Student: The target is the H/ACA RNA-protein complex protein Gar1 from Hadesarchaea archaeon: MKAAGKLLHVTPTGGICKFEIEPRMGQPVLDREGRRIGNVTDIFGPVKHPYVKIKPAKGIQLKELVGKSVFV

The starting binder is a nanobody: QVQLQESGGGLVQPGGSLRLSCAASGSSFPILAMGWYRQDPGKGRELVALIDDGGYITYAGSVKGRFTISRDNAKNTVYLEMSSLKPEDTAVYYCNAEYDRGYSPNERFWGQGTQVTVSS

Predicted structure:
Amino acid sequence: MKAAGKLLHVTPTGGICKFEIEPRMGQPVLDREGRRIGNVTDIFGPVKHPYVKIKPAKGIQLKELVGKSVFV
Amino acid sequence: QVQLQESGGGLVQPGGSLRLSCAASGSSFPILAMGWYRQDPGKGRELVALIDDGGYITYAGSVKGRFTISRDNAKNTVYLEMSSLKPEDTAVYYCNAEYDRGYSPNERFWGQGTQVTVSS
Repeated sequence: MKAAGKLLHVTPTGGICKFEIEPRMGQPVLDREGRRIGNVTDIFGPVKHPYVKIKPAKGIQLKELVGKSVFV
Repeated sequence: QVQLQESGGGLVQPGGSLRLSCAASGSSFPILAMGWYRQDPGKGRELVALIDDGGYITYAGSVKGRFTISRDNAKNTVYLEMSSLKPEDTAVYYCNAEYDRGYSPNERFWGQGTQVTVSS
């Protein structure tokens, strides 16, 4: 797995990340330990450095991950 | 009770191949993801490969191009085809499965582990 970006903040419908790579819709997003934390539900903004919304996996507390790197 | 049964580990020479299997049983809840993690003594477990229920696959960078993960949903079984094995691939390999628990948080289960040893 490789570093994809960082989790910036949490909204009621998911986490907003800033990516350095282009993800795919539905793609799993992992923490540094390789645990699946959610999946991509929206991609917007610049093509090369998109904003990426993720829906958390049930039981994941995204607020604890704000400011941390996310992986694909 | 969920049980994960690994098989296929063993001793192999560098450059060799092994196929690991892991069968999940004991629950009718959907399996959202299955994968392989490995652990050296005194270290934490690291991801080797993960496959989700949509067919998305993630590999650790160190195994990409050498290992192939696949899943047989009818058998609730995940496989790891390991080729071009190196001494640094020596580890205990653990199967992991993440289950959908309906209204409850998802739950992850581990197998007992299978030893892979790559040595001349």

Where do they meet?

Tutor: Numbering each chain sequentially, the binder's CDR2 covers target Met1, Arg24 to Pro28, and Leu30. Its framework touches target Gly34, while CDR3 faces target Arg35, Arg36, Lys58 and Gly59. All structures and binding effects here are predictions, and none of these binders has been made or tested. Each mutant is compared with the baseline, the best design so far.

Student: What does P105L do in CDR3?

Tutor: It is predicted to be very harmful. Binder Pro105 rests against target Gly59, and with leucine no reliable binding pose emerges. Proline restricts the backbone, so it may also hold the loop in shape.

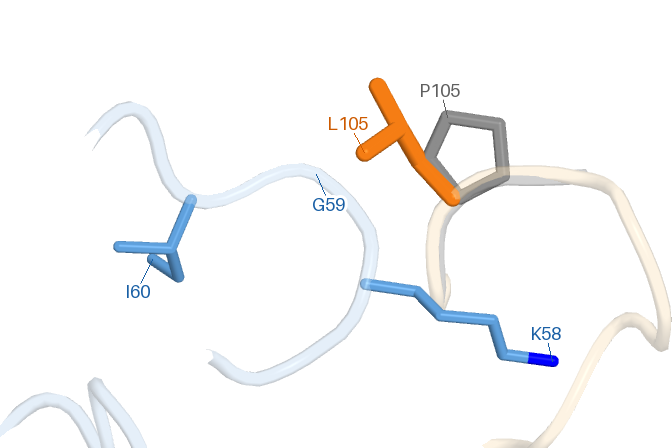
P105L overlaid on the baseline pose near target Lys58, Gly59 and Ile60, with the old side chain gray, the new one orange and target residues blue. Each close-up shows one of several predicted models, with close polar atoms joined by dashes; some don't hold up in repeat predictions, and the text doesn't count them.

Student: And Y56K in CDR2?

Tutor: Predicted binding is much weaker. Binder Tyr56 lies against target Arg24, Gly26, Gln27 and Pro28 and hydrogen-bonds to the Met25 backbone. The mutant has no dependable pose, perhaps because a flexible, charged lysine cannot replace a flat ring.

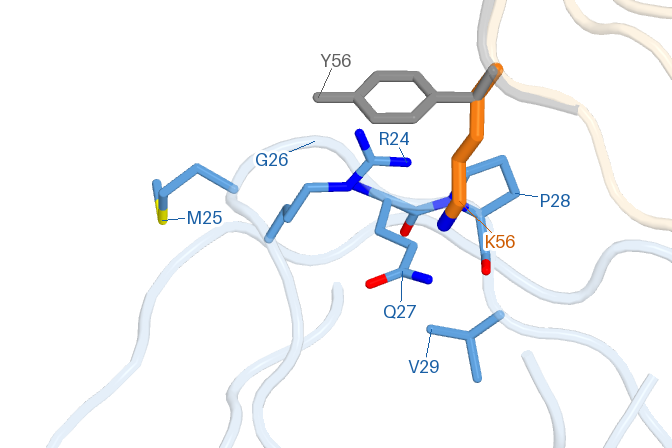
Y56K overlaid on the baseline pose beside target Arg24 to Val29.

Student: What about the opposite charge, Y56E?

Tutor: That is also expected to hurt badly. Glutamate might seem to suit target Arg24, but the tyrosine's contacts give way to an uncertain pose. With both charges disfavored, I infer that the ring's packing matters more here.

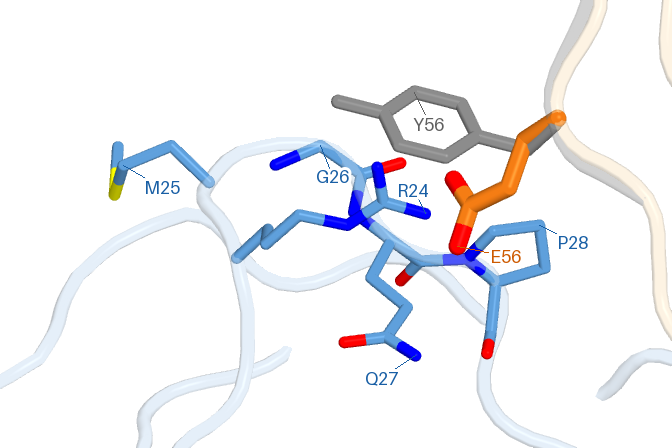
Y56E overlaid on the baseline pose beside target Arg24 to Pro28.

Student: How does D52S fare in CDR2?

Tutor: The predicted effect is strongly negative. Binder Asp52 only grazes target Pro28 and Asn39, yet serine leaves no convincing pose. Those contacts don't explain it; the aspartate may support its own loop.

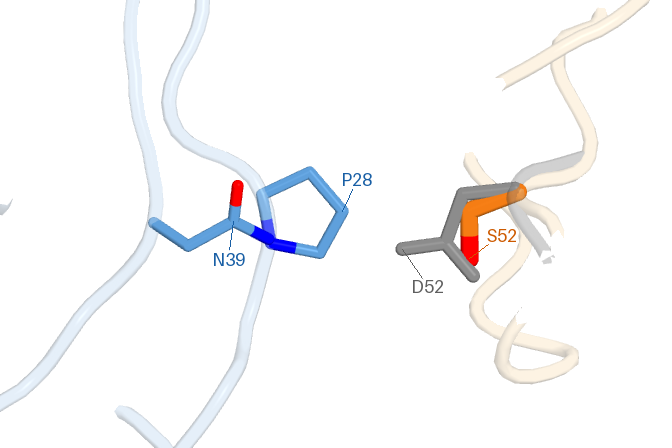
D52S overlaid on the baseline pose near target Pro28 and Asn39.

Student: And T58V, also in CDR2?

Tutor: Predicted affinity is much higher, so this becomes the baseline. Binder Thr58 sits against target Met1 and Leu30; valine keeps both and adds Val72, although binder Leu47 loses contact with target Gly34. Swapping a hydroxyl for a methyl preserves the branched shape and probably suits this hydrophobic patch better.

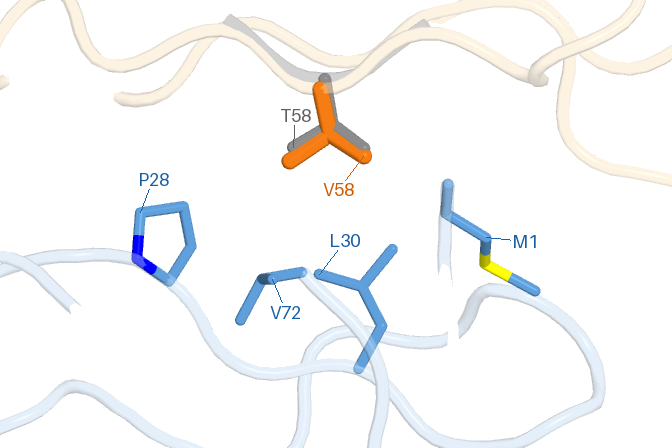
T58V among target Met1, Pro28, Leu30 and Val72.

Student: What happens with G54R in CDR2 and Y103D in CDR3 together?

Tutor: The pair is predicted to be helpful, and both are carried forward. Neither position had a lasting target contact. Now binder Arg54 brushes target Gly26 and Asn39, and binder Asp103 brushes target Lys58. Charge attraction to that lysine could contribute, but this mutant cannot separate the two mutations.

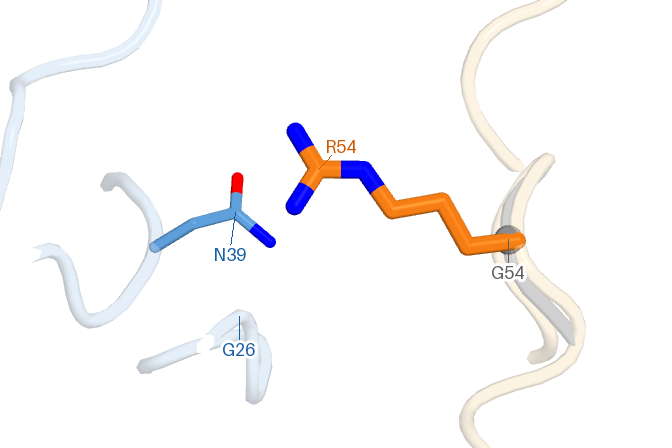
G54R near target Gly26 and Asn39.

Student: How about Y56L with E98R in CDR3?

Tutor: Predicted binding is far weaker, with no trustworthy pose. Leucine removes the ring lying on target Gly26 to Pro28 and the bond to Met25. Arginine replaces binder Glu98's salt bridge to target Arg36 with a like charge. Either could be responsible.

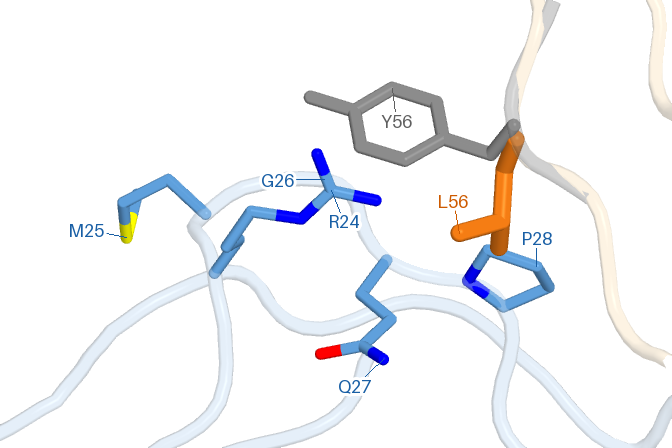
Y56L overlaid on the baseline pose beside target Arg24 to Pro28.

Student: And G102Y with R108L, both in CDR3?

Tutor: The predicted effect is negative. Binder Tyr102 keeps the glycine's backbone hydrogen bond to target Lys58. Binder Arg108 lay against target Arg35 despite their shared charge, whereas leucine hardly reaches it. Lost packing may outweigh any relief from repulsion, or the tyrosine may strain the loop.

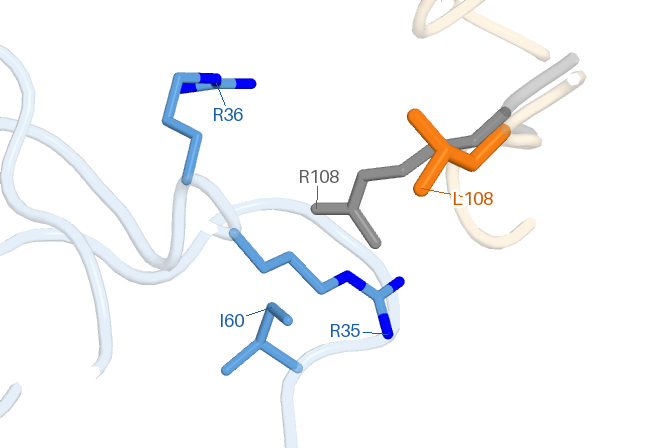
R108L near target Arg35, Arg36 and Ile60.

Student: What about F29G in CDR1 with Y56F?

Tutor: Together they are expected to help, and both join the baseline. Binder position 29 has no persistent target contact before or after. Binder Phe56 gives up the hydrogen bond to target Met25 but covers Arg24, Gly26, Gln27 and Pro28. The hydroxyl therefore looks dispensable, though neither mutation alone can take the credit.

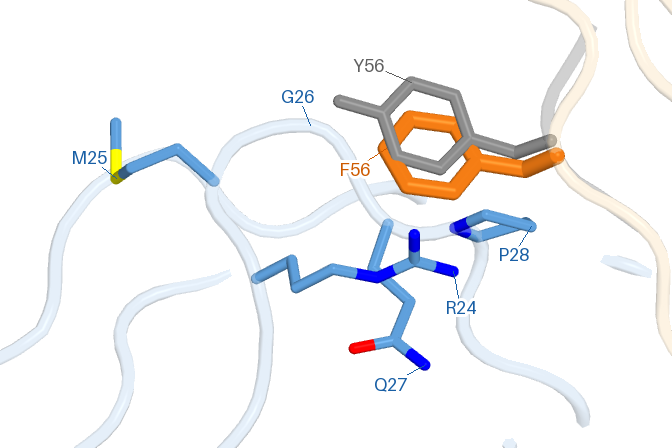
Y56F against target Arg24 to Pro28.

Student: What if G102Y is paired with S104D in CDR3?

Tutor: That is predicted to be very harmful. Binder position 102 loses its backbone bond to target Lys58 and only skims it, while Asp104 loses the serine's faint contact there. Binder Asn106's backbone bond to that lysine also goes, as does the packing of binder Pro105 on target Gly59 and binder Leu47 on target Met1. The loop seems to shift, possibly because of the aspartate or the combination, since Tyr102 kept its bond earlier.

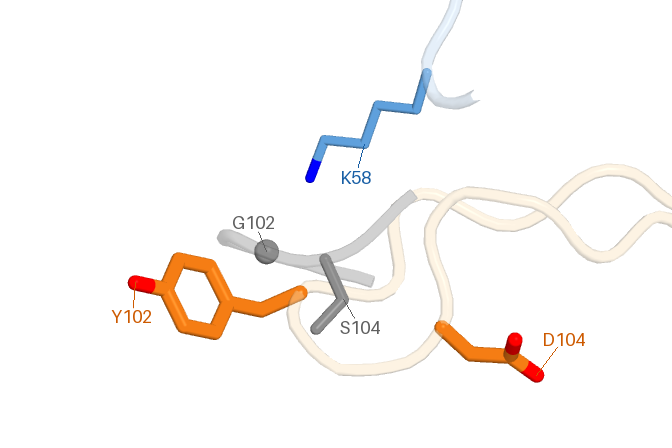
G102Y and S104D near target Lys58.

Student: And V58T with N106S in CDR3?

Tutor: Predicted affinity is much lower. Binder Thr58 keeps target Met1 and Leu30 but loses Val72, undoing the earlier gain. Binder Asn106 lay against target Lys58 with a hydrogen bond between their backbones, whereas serine scarcely touches it. Both losses may count, and new packing of binder Asp52 on target Pro28 does not compensate.

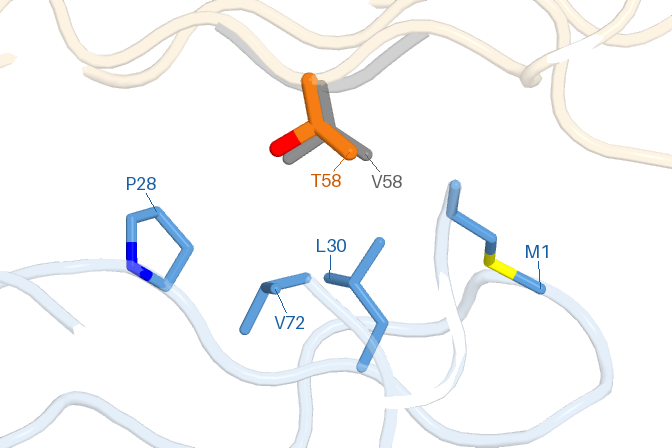
V58T among target Met1, Pro28, Leu30 and Val72.

Student: How do D52S and P105L behave together on this baseline?

Tutor: They are expected to hurt severely, as each did alone. Binder Asp52 was lightly touching target Gly26 and Pro28, and binder Pro105 was resting on target Gly59. The mutant has no reliable pose, so the gains elsewhere do not rescue it.

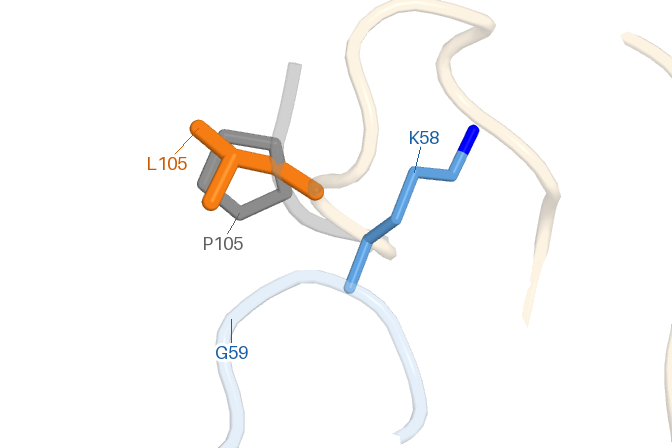
P105L overlaid on the baseline pose near target Lys58 and Gly59.

Student: What about N106D with R108W?

Tutor: Predicted binding is much weaker. Binder Asp106 keeps the asparagine's contacts and adds salt bridges to target Arg36 and Lys58. Binder Trp108 still lies against target Arg35, without the like charge. These contacts look favorable and don't explain the result, so extra salt bridges are no guarantee.

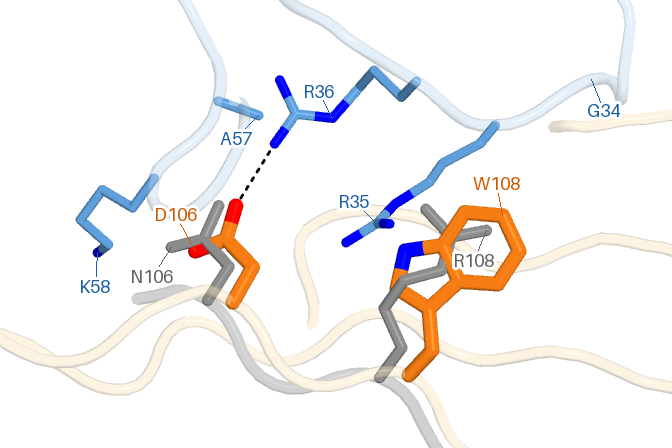
N106D and R108W near target Gly34, Arg35, Arg36, Ala57 and Lys58.

Student: What does R54G do alone?

Tutor: It is predicted to be harmless, with about the same binding, and the baseline keeps Arg54. Glycine gives up only glancing contacts with target Gly26 and Asn39. This suggests that Y103D supplied that pair's earlier gain, although the baseline has changed since.

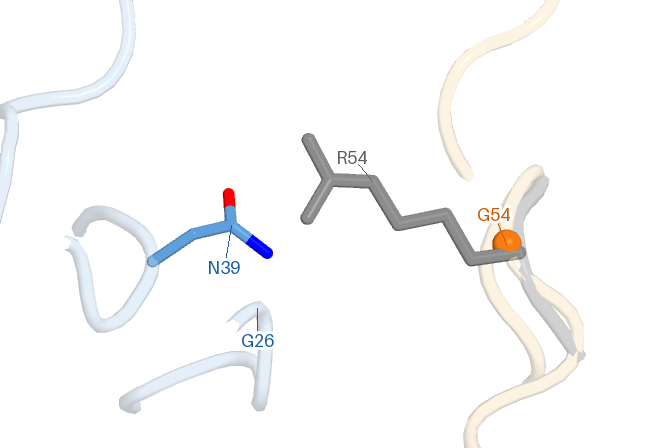
R54G near target Gly26 and Asn39.

Student: And A33V in CDR1 with D100Y in CDR3?

Tutor: The predicted effect is strongly negative, and the pose becomes uncertain. Binder Ala33 just reaches target Arg36, while binder Asp100 forms a salt bridge with target Lys58. Tyrosine removes that charge pairing and valine may crowd its neighbors, but their effects cannot be separated.

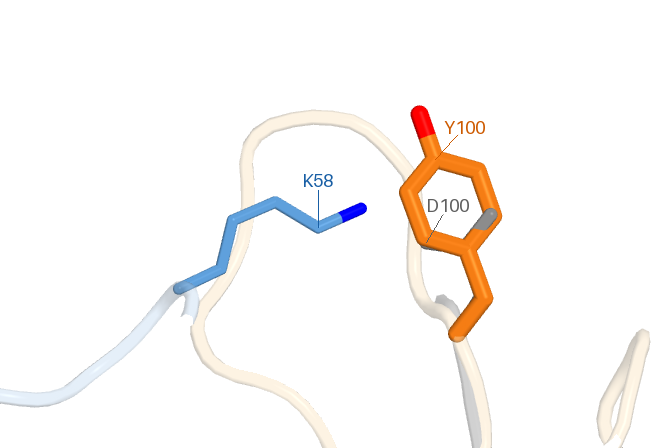
D100Y overlaid on the baseline pose near target Lys58.

Student: How about A33L with S104Y?

Tutor: Predicted affinity is far lower, again without a credible pose. Binder Ala33 and Ser104 make only light contact with target Arg36 and Lys58, respectively. Larger side chains might not fit, though either mutation could be the cause.

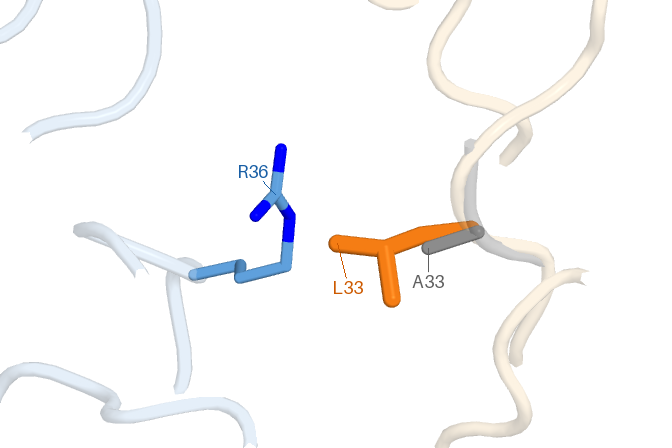
A33L overlaid on the baseline pose near target Arg36.

Student: Which design is best overall?

Tutor: The one carrying F29G, G54R, Y56F, T58V and Y103D. Its predicted binding is much stronger than the starting binder's, and its interface is modelled with confidence.

Its sequence is: QVQLQESGGGLVQPGGSLRLSCAASGSSGPILAMGWYRQDPGKGRELVALIDDRGFIVYAGSVKGRFTISRDNAKNTVYLEMSSLKPEDTAVYYCNAEYDRGDSPNERFWGQGTQVTVSS

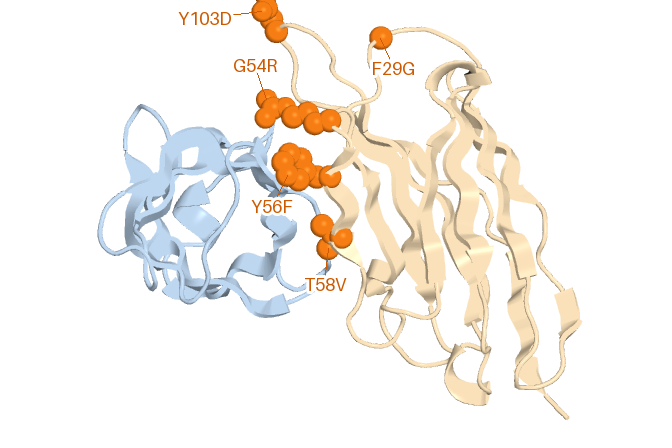
The final complex, with the target pale blue, the binder pale orange and side chains that differ from the start as orange spheres.

Student: So what does this target want from a binder?

Tutor: In CDR2, the predictions favor an aromatic ring at binder position 56, over target Arg24 to Pro28, and a compact hydrophobic valine at 58, against target Met1, Leu30 and Val72. Around these, binder Tyr59 bonds to the backbone of target Met1, binder Leu47 rests on that methionine, and binder Tyr37 bonds to the backbone of target Gly34.

In CDR3, they favor keeping the acidic binder residues Glu98 and Asp100 opposite target Arg36 and Lys58, probably with Asp103 nearby. They also favor a loop that holds binder Pro105 against target Gly59 and lets binder Gly102 and Asn106 bond to target Lys58 through their backbones.

They disfavor charge at binder position 56, threonine at 58, serine at 52 and leucine at 105. Enlarging binder Ala33, Gly102 or Ser104, or replacing Arg108, also looks risky, though that evidence comes only from paired mutations.